Editing a nanobody against a Sel1 repeat protein

The site on this Sel1 repeat family protein from Sedimenticola is mostly helical, with aromatic and aliphatic side chains lying among lysines. A binder has to cover that greasy surface while accommodating the charged and hydroxyl groups scattered through it. All structures and binding outcomes here are computed, and none has been measured.

Target sequence: MKPNRKLFLAAALAALISTPLHADLEAGLEAYAKGDHAEAYRQYKQAAEAGDVDAFGKLAGMYLYGVGTEKDYSKSYIWFGMAQHGGDKYAEKFKLAASSAMTLDKVKKAEEILAGYIKRLEE

Starting nanobody: QVQLVESGGGLVQPGGRLRLSCAASGFTIGRGIMQWYRQSPGTERELVAAIFSPGGATDYGDSVKGRFTISRDNAKTTVYLEMNSLKPEDTATYYCSALTWQGEYWGRGTQVTVSS

Residues are numbered sequentially along each chain, without an antibody scheme. At the start, the binder's CDR1 meets target Tyr65, Val67, Lys93 and Phe94, its CDR2 reaches Leu64, Tyr65, Tyr73 and Ala97, and its CDR3 covers a patch that includes Tyr32, Lys58 and Tyr90.

1. The first step pairs G32P and I33V in CDR1, where Gly32 makes a backbone hydrogen bond to target Tyr65 and Ile33 rests against target Lys93 and Phe94. Introducing both lowers the predicted affinity. The complex cannot be placed reliably, so the new contacts are unknown. Proline may strain the loop or valine may cover too little, but their effects cannot be separated.

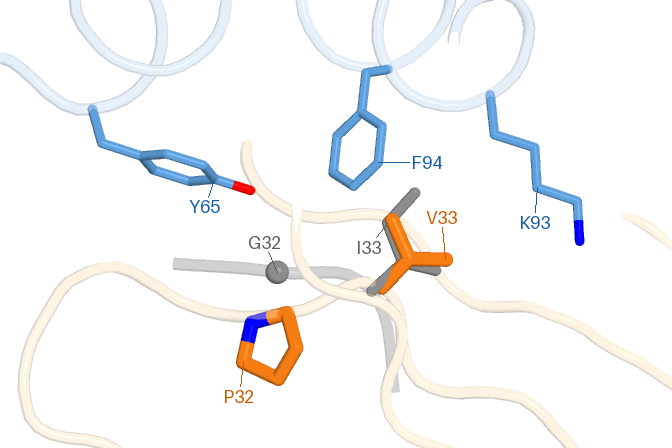
G32P and I33V beside target Tyr65, Lys93 and Phe94, with old side chains gray, new ones orange and target residues blue. The close-ups each come from a single predicted structure, whose polar contacts are dashed; the discussion ignores those that don't recur across predictions.

2. R31Q replaces a CDR1 arginine that lies against target Tyr65 and Val67. Versus the best design so far, it is predicted to bind about equally well, and it is not kept. Gln31 holds only the Tyr65 contact, suggesting that the charge and the reach to Val67 add little.

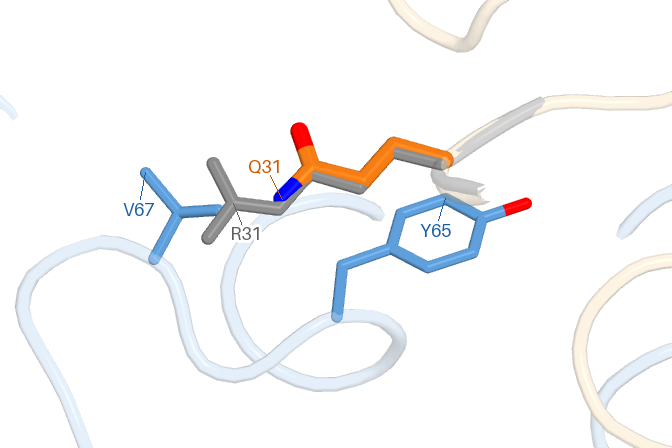
R31Q with target Tyr65 and Val67.

3. G32V adds a branched side chain to the glycine whose backbone bonds to target Tyr65. By the model's reckoning, this variant is about as good a binder as the starting design, and Gly32 stays. Val32 only grazes Tyr65, so neither glycine nor that particular hydrogen bond appears essential.

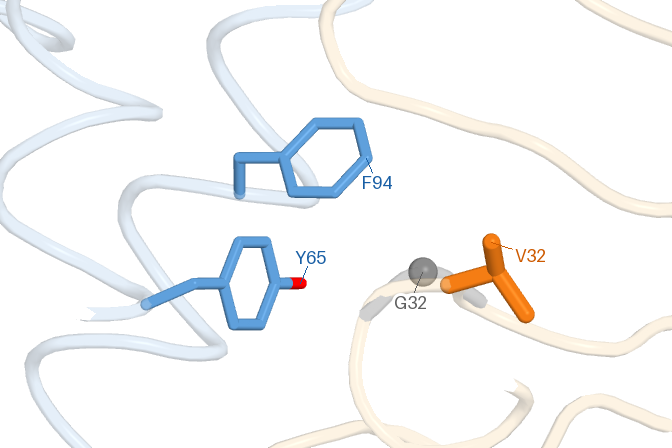
G32V with target Tyr65 and Phe94.

4. R31K puts a different cation against target Tyr65 and Val67. The computed affinity holds roughly steady, and Arg31 remains. Lys31 touches both residues, and binder Trp101 also reaches Val67. Arginine's guanidinium group seems to offer nothing special here.

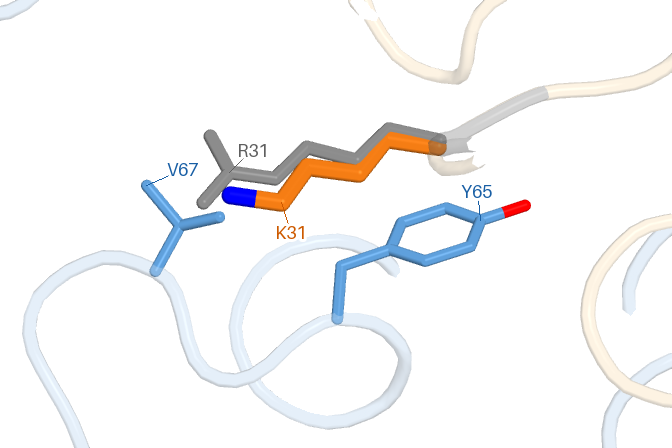
R31K with target Tyr65 and Val67.

5. F52Y adds a hydroxyl to the CDR2 ring that sits on target Ala97. The edit shifts predicted binding favorably and is carried forward. Tyr52 spans target Lys93, Leu96 and Ala97, about one turn of helix. The wider coverage probably explains the gain, since no hydrogen bond from the hydroxyl is seen.

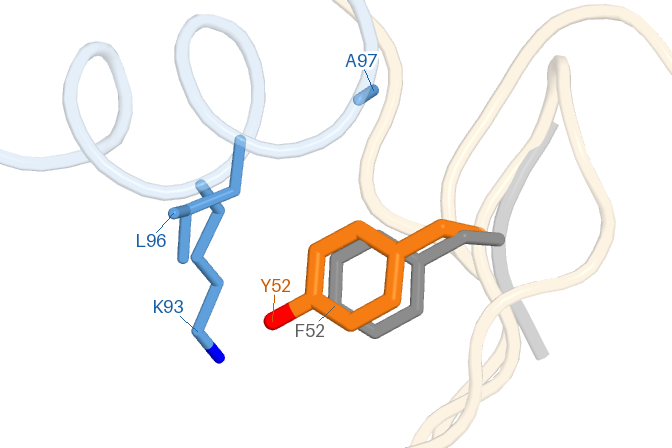
F52Y with target Lys93, Leu96 and Ala97.

6. G30F places a large ring at a CDR1 glycine that just brushes target Tyr65. Introducing it lowers the modelled affinity, so it is dropped. Phe30 finds no lasting partner on the target, although binder Arg31 gains a backbone hydrogen bond to Tyr65. The loop may be giving up glycine's flexibility for a ring that covers nothing.

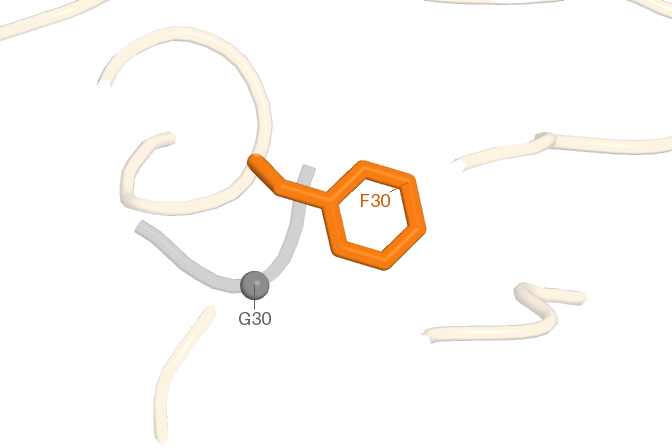
G30F, with no target residue near enough to draw.

7. Q102F changes a CDR3 glutamine that now leans on target Tyr32. Compared with the best design so far, it is expected to bind about as well, and Gln102 stays. Phe102 meets target Leu29, Tyr32 and Lys58, while binder Trp101 gains a hydrogen bond to the Lys58 backbone. The contacts do not explain why this brings no benefit.

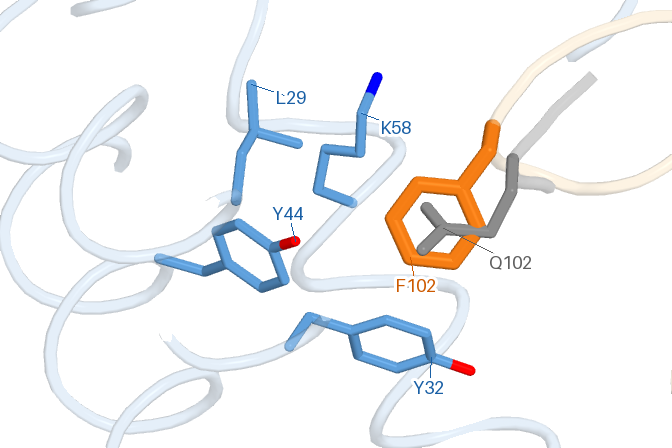
Q102F with target Leu29, Tyr32, Tyr44 and Lys58.

8. I33E puts an acid in place of the CDR1 isoleucine on target Lys93 and Phe94. The model makes this a far weaker binder, and it is discarded. No dependable bound arrangement emerges. A salt bridge to the lysine is conceivable, but isoleucine probably covers its hydrocarbon stem and the neighboring ring, where burying a carboxylate would be costly.

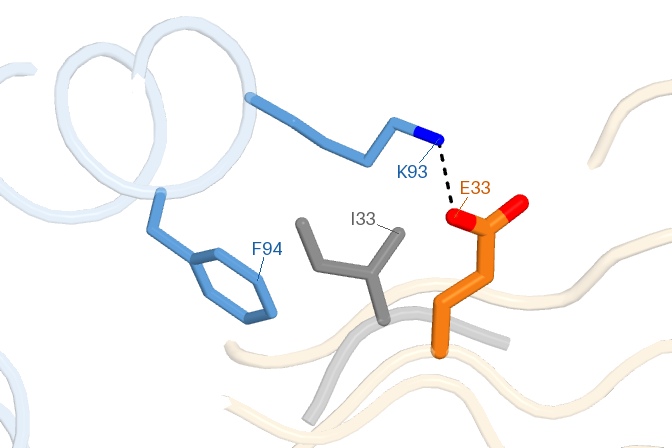
I33E with target Lys93 and Phe94.

9. R31N shortens and neutralizes binder Arg31, which in the current design touches only target Tyr65. Predicted affinity is about unchanged, and the edit is left out. Asn31 still meets Tyr65, and binder Pro54 picks up target Ala101. Side-chain length seems to matter little at position 31.

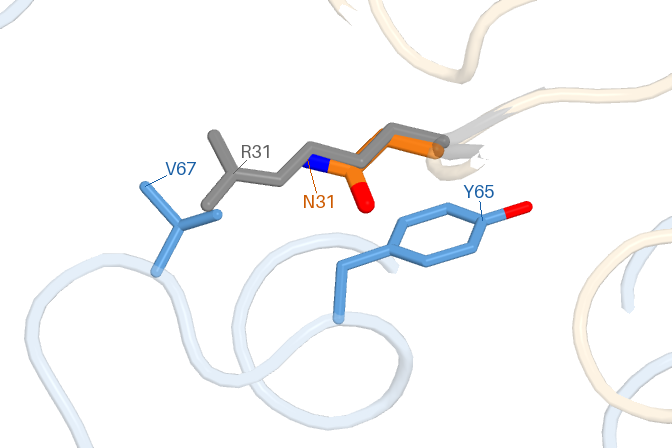
R31N with target Tyr65 and Val67.

10. I33T keeps the branching of the isoleucine against target Lys93 and Phe94, in a smaller residue bearing a hydroxyl. Modelled binding shifts very unfavorably, so Ile33 stays. Again the complex is too uncertain to read. Together with step 8, this suggests a need for nonpolar bulk, since even an uncharged polar replacement fares badly.

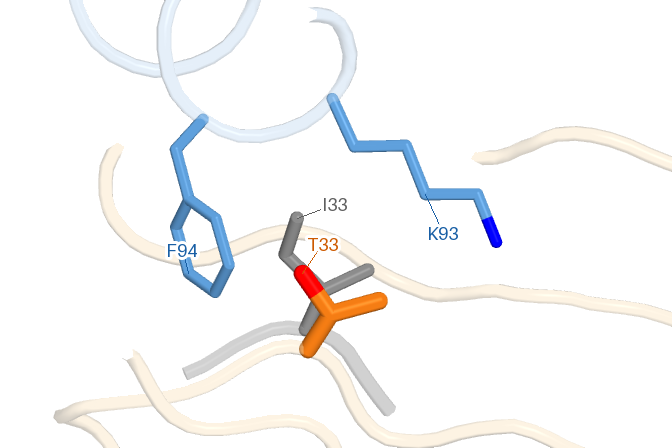
I33T with target Lys93 and Phe94.

11. A57L lengthens a CDR2 alanine that has no consistent contact with the target. Introducing it raises the predicted affinity, and it joins F52Y in the best design so far. Leu57 reaches target Leu96, which binder Tyr52 also touches. The longer side chain likely extends an existing hydrophobic patch.

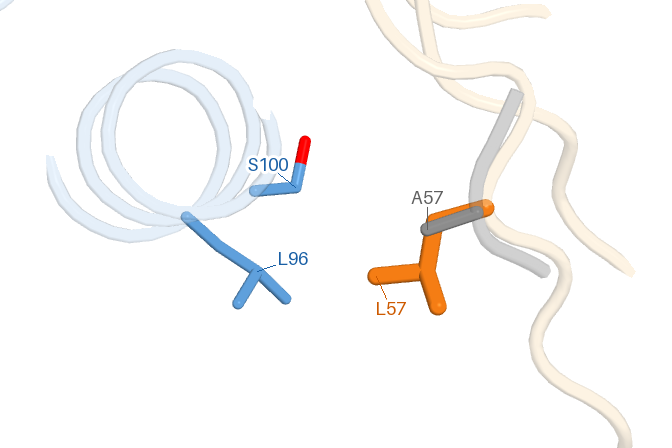
A57L with target Leu96 and Ser100.

12. W101F shrinks the CDR3 aromatic surrounded by target Tyr32, Lys58, Gly61, Met62, Tyr65 and Phe94. Versus the best design so far, it is computed to bind better, and it is kept. Phe101 retains all these neighbors except Phe94 and makes a backbone hydrogen bond to Lys58, while binder Gln102 gains a hydrogen bond to target Tyr44. The smaller ring may let the loop settle more comfortably.

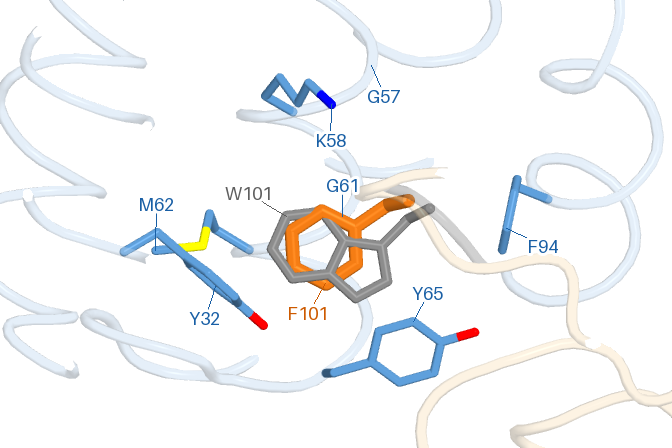
W101F with target Tyr32, Lys58, Gly61, Met62, Tyr65 and Phe94.

13. Q102M replaces the glutamine that now touches target Tyr32, hydrogen-bonds to Tyr44 and has a backbone hydrogen bond to Lys58. By the model's reckoning the variant is a stronger binder, and it is carried forward. Met102 loses both bonds and lies along Tyr32 and Lys58. A flexible nonpolar chain may suit that ring and lysine stem better than an amide does. Phenylalanine brings no such gain in step 7, though there it sits next to Trp101, so the comparison is imperfect.

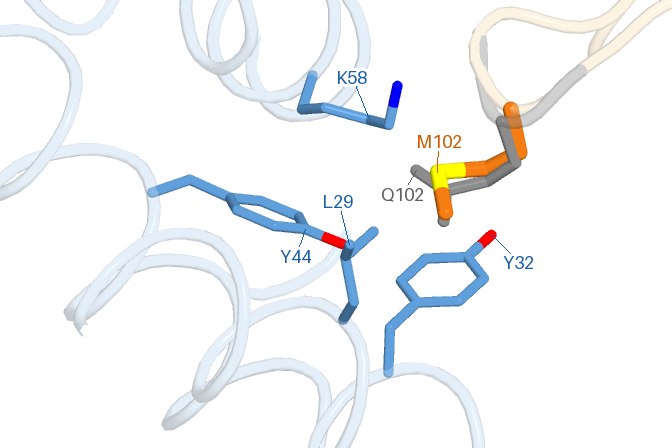
Q102M with target Leu29, Tyr32, Tyr44 and Lys58.

14. R31Q returns in the updated design, where Arg31 touches target Tyr65 and Val67. The expected affinity holds about steady, and the edit is not adopted. Gln31 again keeps only Tyr65, so the tolerance here appears to survive the changes in CDR2 and CDR3.

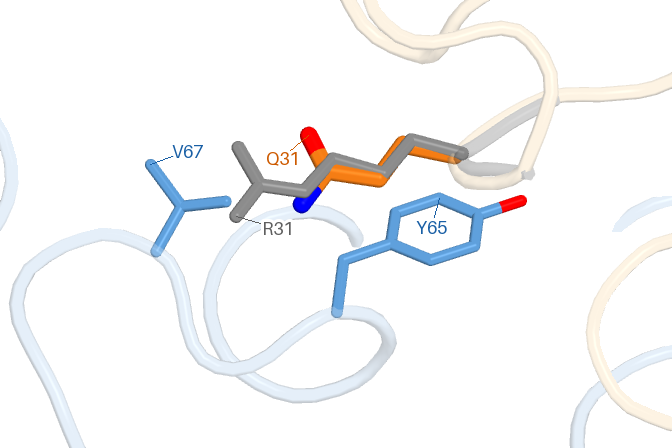
R31Q in the updated design, with target Tyr65 and Val67.

15. I29F and R31E come together in CDR1, where Ile29 has no persistent target contact and Arg31 lies on target Tyr65 and Val67. The pair shifts predicted binding favorably, and both are kept. Phe29 also lacks a stable target partner, while Glu31 leaves Val67, stays against Tyr65 and adds a backbone hydrogen bond to it. Binder Pro54 trades target Ala97 for Tyr65. The loops may be reseating around that tyrosine, but neither edit can be credited alone.

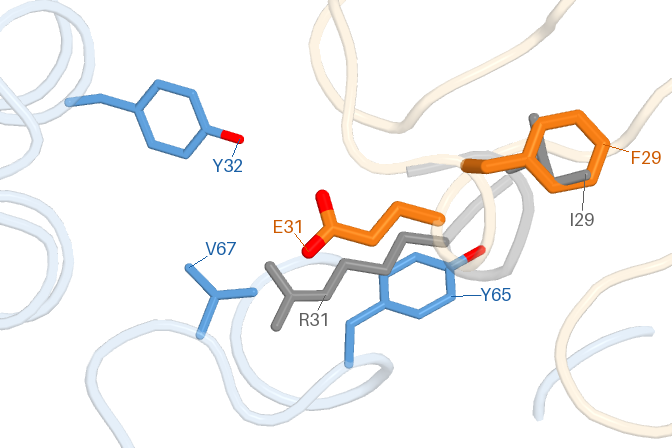
I29F and R31E with target Tyr32, Tyr65 and Val67.

16. L99V shortens the CDR3 leucine that bridges target Tyr90, Lys93 and Phe94. Introducing it lowers the computed affinity, and Leu99 is retained. Val99 keeps both aromatic neighbors but loses Lys93, so leucine's extra reach probably matters.

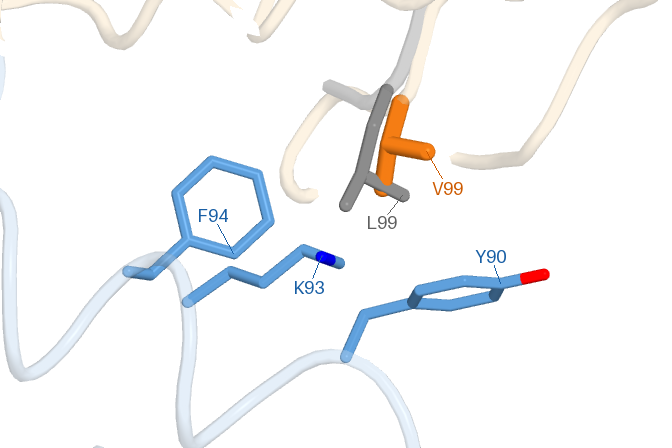
L99V with target Tyr90, Lys93 and Phe94.

17. F101K exchanges the ring among target Tyr32, Lys58, Gly61, Met62 and Tyr65 for a flexible cation. Against the best design so far, it is predicted to bind far worse, and Phe101 stays. Lys101 touches and hydrogen-bonds to Tyr32 and keeps the backbone bond to Lys58, but abandons Gly61, Met62 and Tyr65. Binder Met102 also loses Lys58. The new bond apparently cannot repay the lost packing, and repulsion from Lys58 may add to the cost.

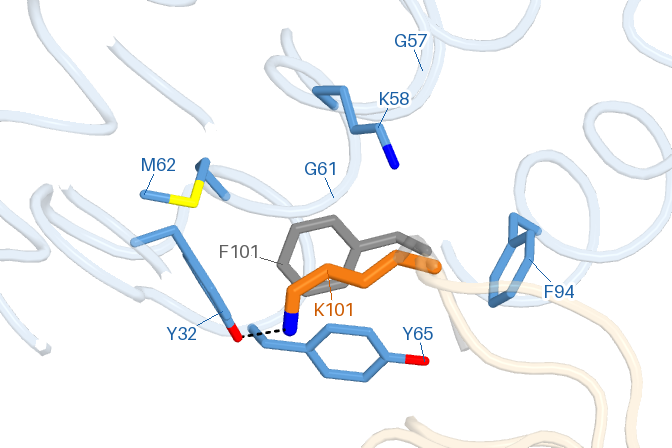
F101K with target Tyr32, Lys58, Gly61, Met62 and Tyr65.

The best design overall comes from step 15 and carries I29F, R31E, F52Y, A57L, W101F and Q102M. It is predicted to bind far better than the start, and its interface is modelled with confidence.

Final nanobody: QVQLVESGGGLVQPGGRLRLSCAASGFTFGEGIMQWYRQSPGTERELVAAIYSPGGLTDYGDSVKGRFTISRDNAKTTVYLEMNSLKPEDTATYYCSALTFMGEYWGRGTQVTVSS

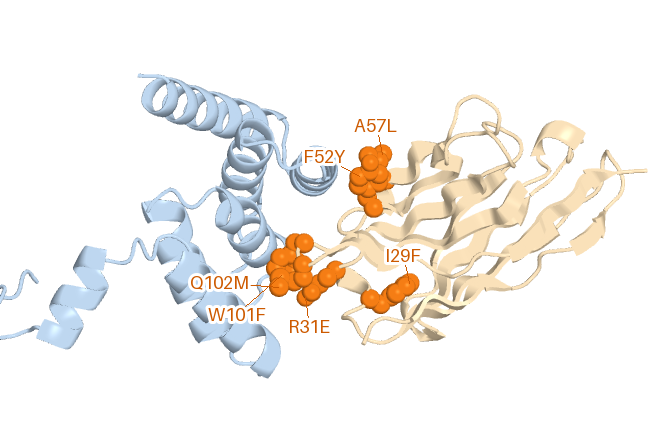
The final complex, with the target pale blue, the binder pale orange and side chains that differ from the start as orange spheres.

The predictions favor well-fitted, largely nonpolar coverage of this target's helices. Around target Tyr90, Lys93 and Phe94, they favor keeping binder Ile33 and Leu99, flanked by hydrogen bonds from the unedited Gln35 and Glu104. At target Leu96, they favor tyrosine at binder position 52 and leucine at 57. Around target Tyr32 and Lys58, they prefer phenylalanine to tryptophan at binder position 101, with methionine at 102. Target Tyr65 takes backbone hydrogen bonds from binder positions 31 and 53. Position 31 accepts varied polar side chains, with glutamate tested only alongside Phe29. The changes the predictions advise against are polar or charged residues at 33, lysine at 101, shortening Leu99 to valine, a bulky ring at 30, and the combination of Pro32 with Val33.